Engineer: A histidine near the very end of the target chain lies in the binding site. The target is a subtilisin inhibitor domain-containing protein from Thermomonosporaceae, and the binder is an antibody Fv.

The target sequence is: MRGLRSATTLAMVAAALSVTAAPAALADSGRLTLGIRWHDTGVTETVTLSCDPVGGTHPDAADACADLAKADGDITRIPPANAVCVAVYEPVTAYASGTWNGRSVYFSKVCTNDACADVATGGNVFHF

The starting binder is: VH: QVQLVQSGAEVKKPGSSVKVSCKASGYSFTRYFLHWVRQAPGQGLEWIGVIYLVRGRAAYNQKFKGRATITADKSTSTAYMELSSLRSEDTAVYYCARQYFGYTDNYGLFDVWGQGTLVTVSS VL: QIQLTQSPSSLSASVGDRVTITCSASSSVKYLYWYQQKPGKAPKAWIYKASNLVSGVPSRFSGSGSGTDYTLTISSLQPEDFATYYCQQIGNSDITFGGGTKVEIK

Analyst: All structures and outcomes here come from computation, not experiment. Numbering runs sequentially along each chain, without an antibody scheme. Binder residues are marked heavy-chain or light-chain; other numbered residues, like that histidine, His127, are the target's. Each round mutates the parent, the best design so far.

Engineer: Is heavy-chain Q99E, in CDR-H3, predicted to improve on the parent?

Analyst: No, it is roughly equal, and the parent stays. Glutamine only grazes Ala83 and Val84 in a target loop. Glutamate adds a hydrogen bond to the Val84 backbone, but the cost of partly burying a charge may offset it.

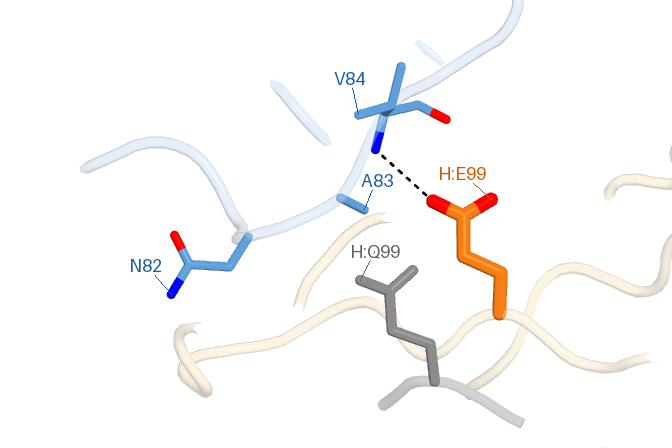
Heavy-chain Q99E beside Asn82, Ala83 and Val84, with the old side chain gray, the new one orange and target residues blue. These views use one predicted model apiece and draw its polar contacts as dashes; the text counts only contacts that most of the models share.

Engineer: Would you expect heavy-chain R31L, in CDR-H1, to bind less well?

Analyst: Yes, far weaker binding is expected. Arginine forms a salt bridge with Asp60, hydrogen-bonds to Asn124 and the Gly123 backbone, and rests against His127. The leucine variant has no reliable modelled placement, plausibly because a hydrocarbon cannot satisfy those polar partners.

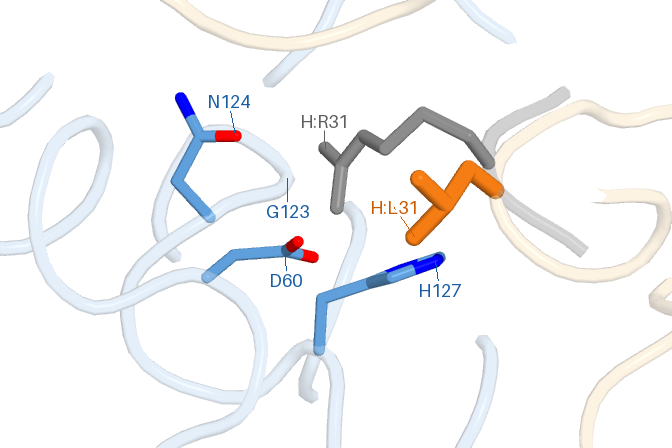
Heavy-chain R31L with Asp60, Gly123, Asn124 and His127.

Engineer: Is heavy-chain R55L, in CDR-H2, predicted to bind less or more avidly?

Analyst: Far less avidly, by prediction. This arginine lies against Trp38, pairs with Asp114 and hydrogen-bonds to the Phe128 backbone. Leucine can supply neither polar interaction, a likely cause, though its variant's structure is too uncertain to read.

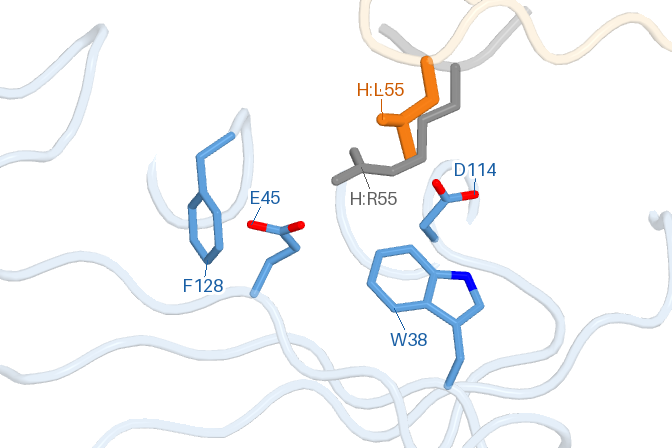
Heavy-chain R55L with Trp38, Glu45, Asp114 and Phe128.

Engineer: Is heavy-chain R31M with light-chain K49S, in CDR-L2, a predicted improvement?

Analyst: No, a step backward. Methionine loses arginine's salt bridge and hydrogen bonds, merely brushing Asp60, Asp63 and His127. The light-chain position skims Asn82 either way, so the heavy-chain loss seems the likelier cause, though the pair cannot be separated.

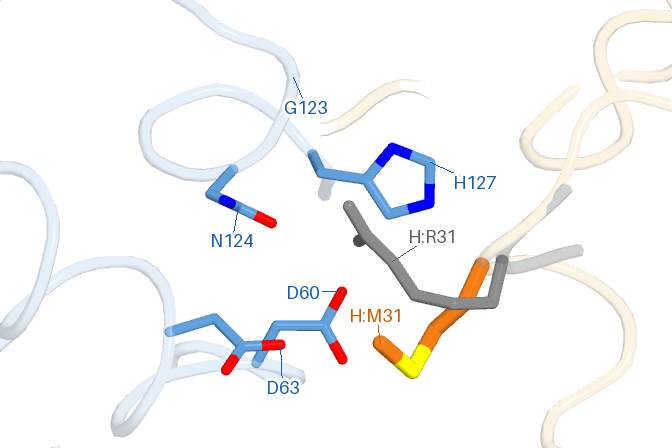
Heavy-chain R31M with Asp60, Asp63, Asn124 and His127.

Engineer: Is heavy-chain R31T with heavy-chain Y103Q, in CDR-H3, expected to bind less well?

Analyst: Yes, weaker binding is predicted. Threonine keeps only a faint contact with His127. Glutamine still lies against Gly122 and hydrogen-bonds to its backbone, but lacks tyrosine's packing against Pro79. Either loss could matter, and the starting design remains the parent.

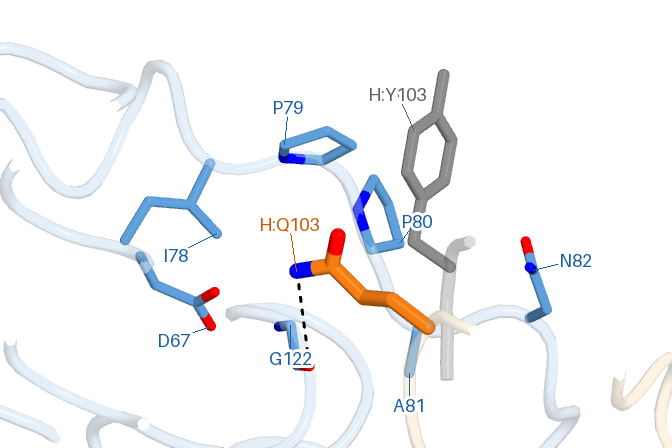
Heavy-chain Y103Q near Pro79 and Gly122, with the old binder overlaid on the new pose.

Engineer: Is heavy-chain Y107G, in CDR-H3, predicted to bind less or more avidly?

Analyst: More avidly, as modelled, and it becomes the parent. Tyrosine hardly reaches Asn82, and glycine only grazes Asn82 and Ala83, so the contacts do not explain the gain. Removing a bulky ring may let the loop settle better.

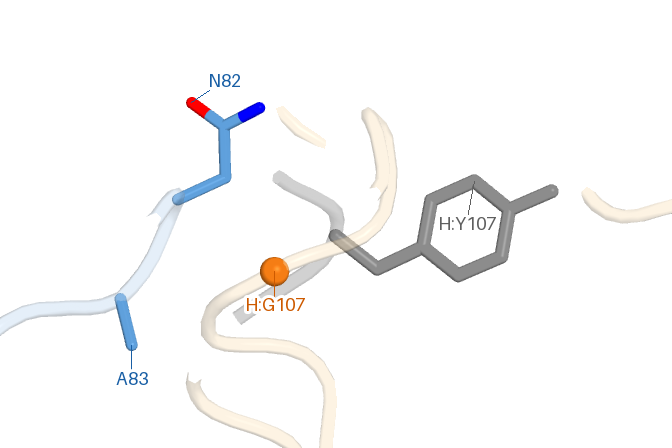
Heavy-chain Y107G near Asn82 and Ala83, with the old binder overlaid on the new pose.

Engineer: Do the predictions put heavy-chain R31K with light-chain I90A, in CDR-L3, above this parent?

Analyst: Yes, an improvement, and both carry forward. Lysine gives up arginine's contacts with Gly123 and His127, keeps the Asn124 hydrogen bond, and forms salt bridges with both Asp60 and Asp63. Its compact charged tip may suit that acidic pair. Alanine sits against Val84 as isoleucine does, while light-chain Tyr31 and light-chain Lys49 gain contacts with Asn82. Neither mutation can take the credit alone.

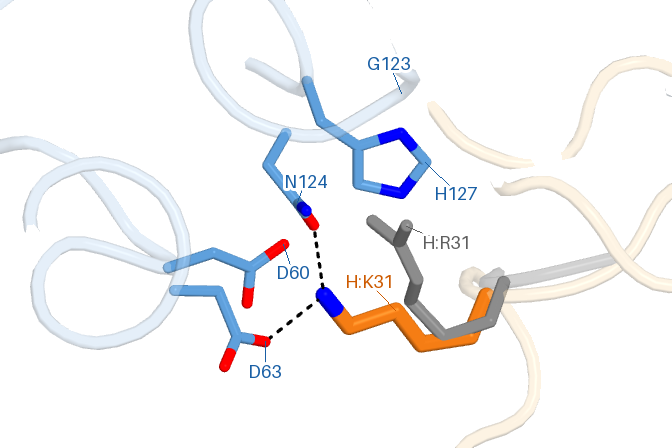
Heavy-chain R31K with Asp60, Asp63, Asn124 and His127.

Engineer: Is weaker binding expected from heavy-chain F101L, in CDR-H3?

Analyst: No, better binding is predicted, and this becomes the parent. Phenylalanine contacts Ala83, Asp118, Gly123 and His127; leucine keeps just Gly123 and His127. Neighboring binder residues also lose contacts with Asn82 and Asp67. Those losses do not explain a gain, though a smaller hydrophobic side chain may fit with less strain.

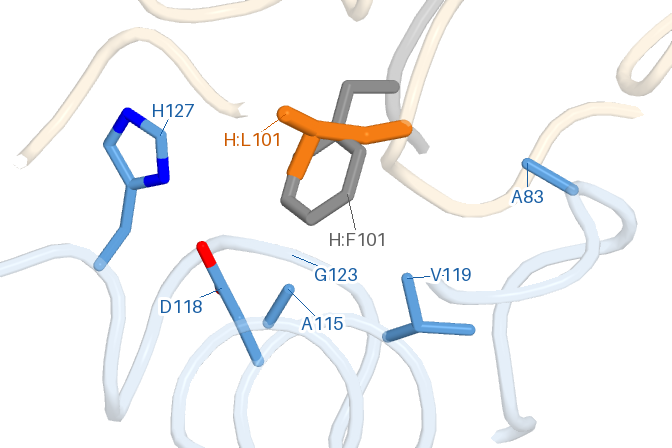
Heavy-chain F101L with Ala83, Asp118, Gly123 and His127.

Engineer: With heavy-chain Y52H, in CDR-H2, and heavy-chain L101N, is the predicted binding less or more avid?

Analyst: Far less avid, as modelled. Tyrosine lies along a target helix at Asp114, Ala115 and Asp118, hydrogen-bonding to Asp118. Histidine keeps that bond but loses the Asp114 packing. Asparagine trades leucine's contacts for Ala83, and heavy-chain Tyr103 leaves Pro79. The smaller ring, the polar replacement for leucine, or both could be responsible.

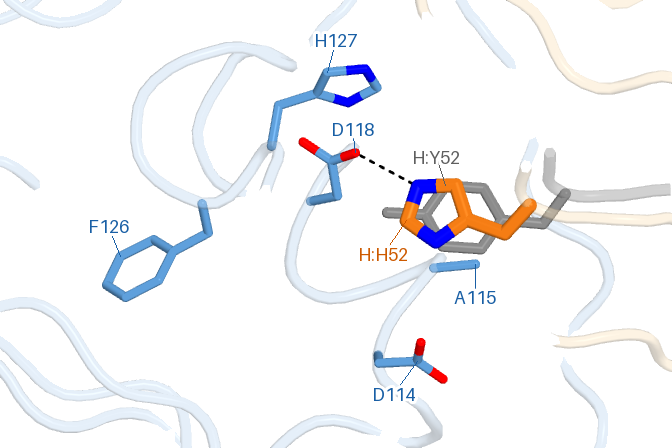
Heavy-chain Y52H with Asp114, Ala115 and Asp118.

Engineer: Is heavy-chain G107A computed to be an improvement?

Analyst: No, about level, so glycine stays. Alanine turns a glancing contact with Asn82 into closer packing, while heavy-chain Leu101 exchanges His127 for Asp118 and Val119. There appears to be room for a methyl group, but no net reward.

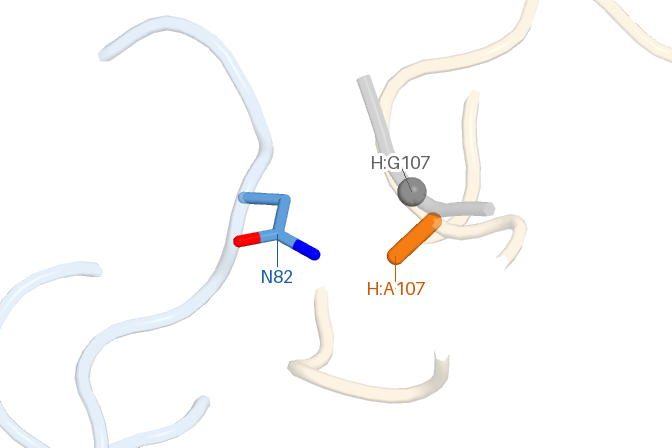
Heavy-chain G107A beside Asn82.

Engineer: Would heavy-chain R55M be expected to bind less well than the parent?

Analyst: Yes, weaker binding is expected. Methionine preserves the packing against Trp38 but loses the Asp114 salt bridge and the hydrogen bond to the Phe128 backbone. Together with the leucine result, this suggests that hydrophobic contact cannot replace arginine's charged end.

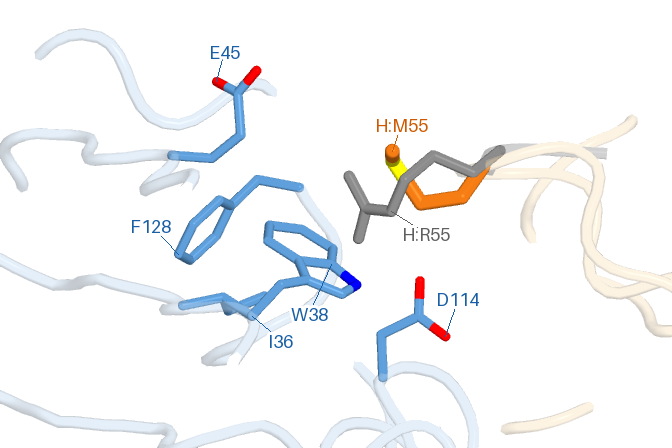
Heavy-chain R55M with Trp38, Asp114 and Phe128.

Engineer: Is heavy-chain T30I, in CDR-H1, with heavy-chain Y52I computed to bind less or more avidly?

Analyst: Much less avidly, the prediction says. Replacing threonine keeps the backbone hydrogen bond to His127 but removes the side-chain one. Replacing tyrosine leaves only Ala115 packing, with no bond to Asp118. Heavy-chain Phe33 also loses Ala83 and Val119. Isoleucine lacks a hydroxyl, which may hurt at either position.

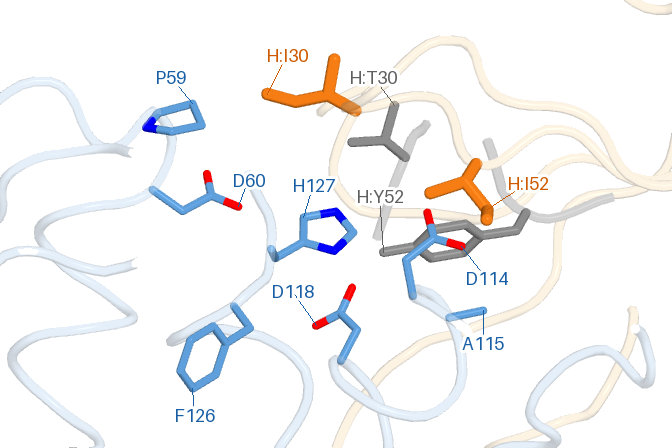
Heavy-chain Y52I and T30I with Asp114, Ala115, Asp118 and His127.

Engineer: Are heavy-chain Y100W and heavy-chain G107S, both in CDR-H3, together a predicted improvement?

Analyst: No, roughly equal, and neither is kept. Tryptophan, like tyrosine, scarcely meets Ala83, and serine, like glycine, scarcely meets Asn82. Contacts shift elsewhere in the loop, but both side chains seem peripheral.

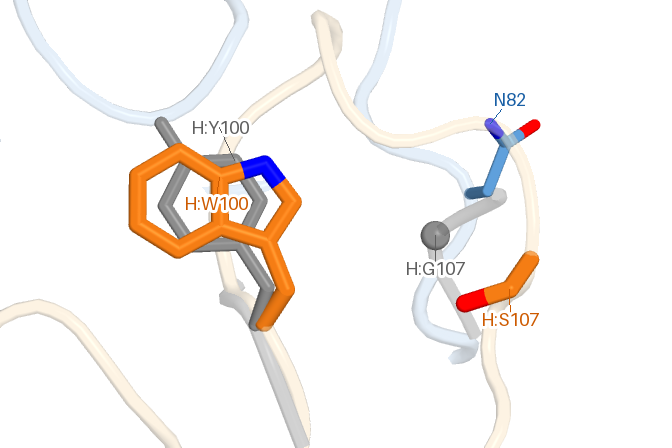
Heavy-chain G107S and Y100W with Asn82.

Engineer: Is weaker binding predicted for heavy-chain T104D, also in CDR-H3?

Analyst: No, comparable binding is expected, and the parent stays. Threonine only brushes Asn82, whereas aspartate hydrogen-bonds to it through its own backbone. Heavy-chain Tyr103 gains Asp67 and Ile78 while heavy-chain Leu101 loses His127, so the changes may cancel.

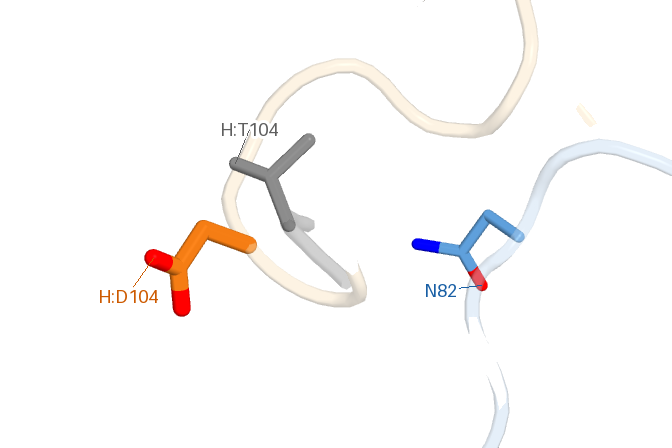
Heavy-chain T104D beside Asn82.

Engineer: Is heavy-chain F33W, in CDR-H1, modelled as binding less or more avidly?

Analyst: Far less avidly, as computed. Phenylalanine nestles among Ala83, Ala115 and Val119. Tryptophan keeps those and reaches Val84, Cys85 and Val86, while heavy-chain Leu101 loses His127. The wider contact may reflect crowding, with the larger ring wedged between the target's loop and helix.

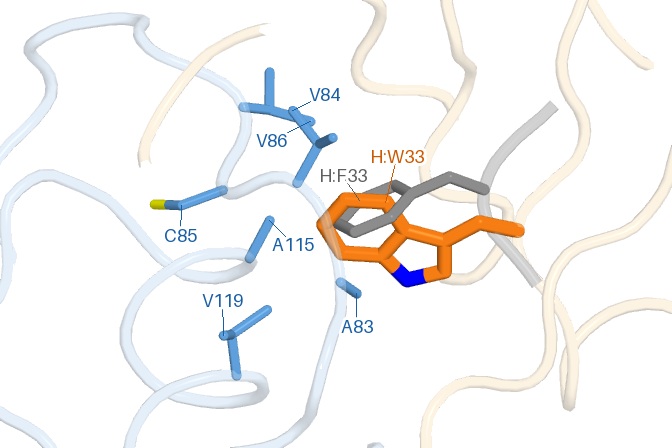
Heavy-chain F33W with Ala83, Val84, Cys85, Val86, Ala115 and Val119.

Engineer: Would you expect heavy-chain Y52D with light-chain S93N, in CDR-L3, to bind less well?

Analyst: Yes, far weaker binding is expected. Aspartate loses tyrosine's hold on the helix, just grazing Ala115, and puts a negative charge near Asp114 and Asp118. Heavy-chain Arg55 leaves Trp38 and pairs with Asp118. The light-chain position makes only faint contacts before and after, so lost packing and repulsion are plausible causes, though neither mutation is isolated.

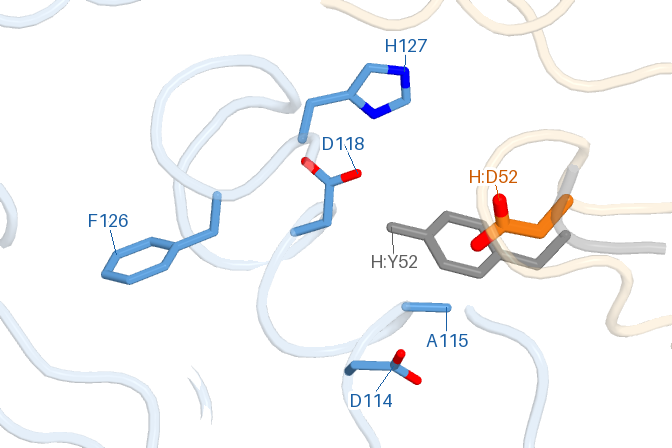
Heavy-chain Y52D with Asp114, Ala115 and Asp118.

Engineer: Which design comes out best overall?

Analyst: The one carrying heavy-chain R31K, F101L and Y107G with light-chain I90A. It is predicted to bind far better than the start, and its interface is modelled with confidence.

Its sequence is: VH: QVQLVQSGAEVKKPGSSVKVSCKASGYSFTKYFLHWVRQAPGQGLEWIGVIYLVRGRAAYNQKFKGRATITADKSTSTAYMELSSLRSEDTAVYYCARQYLGYTDNGGLFDVWGQGTLVTVSS VL: QIQLTQSPSSLSASVGDRVTITCSASSSVKYLYWYQQKPGKAPKAWIYKASNLVSGVPSRFSGSGSGTDYTLTISSLQPEDFATYYCQQAGNSDITFGGGTKVEIK

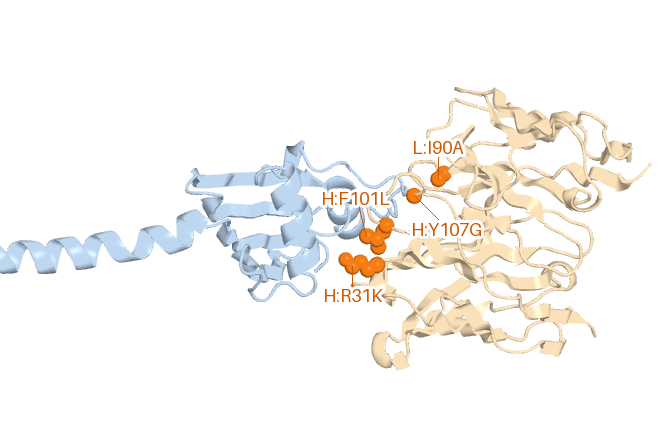
The whole final complex, with the target pale blue, the binder pale orange and side chains that differ from the start as orange spheres.

Engineer: What does this target want from a binder?

Analyst: The predictions favor positive charges facing its acidic residues: heavy-chain Lys31 at Asp60 and Asp63, and heavy-chain Arg55 at Asp114. Heavy-chain Arg57 also pairs with Glu90 and Asp114, though no round varies it. Along the helix they favor heavy-chain Tyr52, which supplies both a ring and a hydrogen bond, although its replacements all come with a second mutation.

Hydrophobic side chains seem to need the appropriate size: heavy-chain Phe33 between loop and helix, and heavy-chain Leu101 against Gly123 and His127. Near Asn82, a small residue is favored at heavy-chain position 107, and light-chain Ala90 appears sufficient against Val84.

The predictions argue against uncharged replacements at heavy-chain positions 31 and 55, smaller or acidic side chains at heavy-chain position 52, and tryptophan at heavy-chain position 33. They favor matched charge and a comfortable fit over simply adding contacts.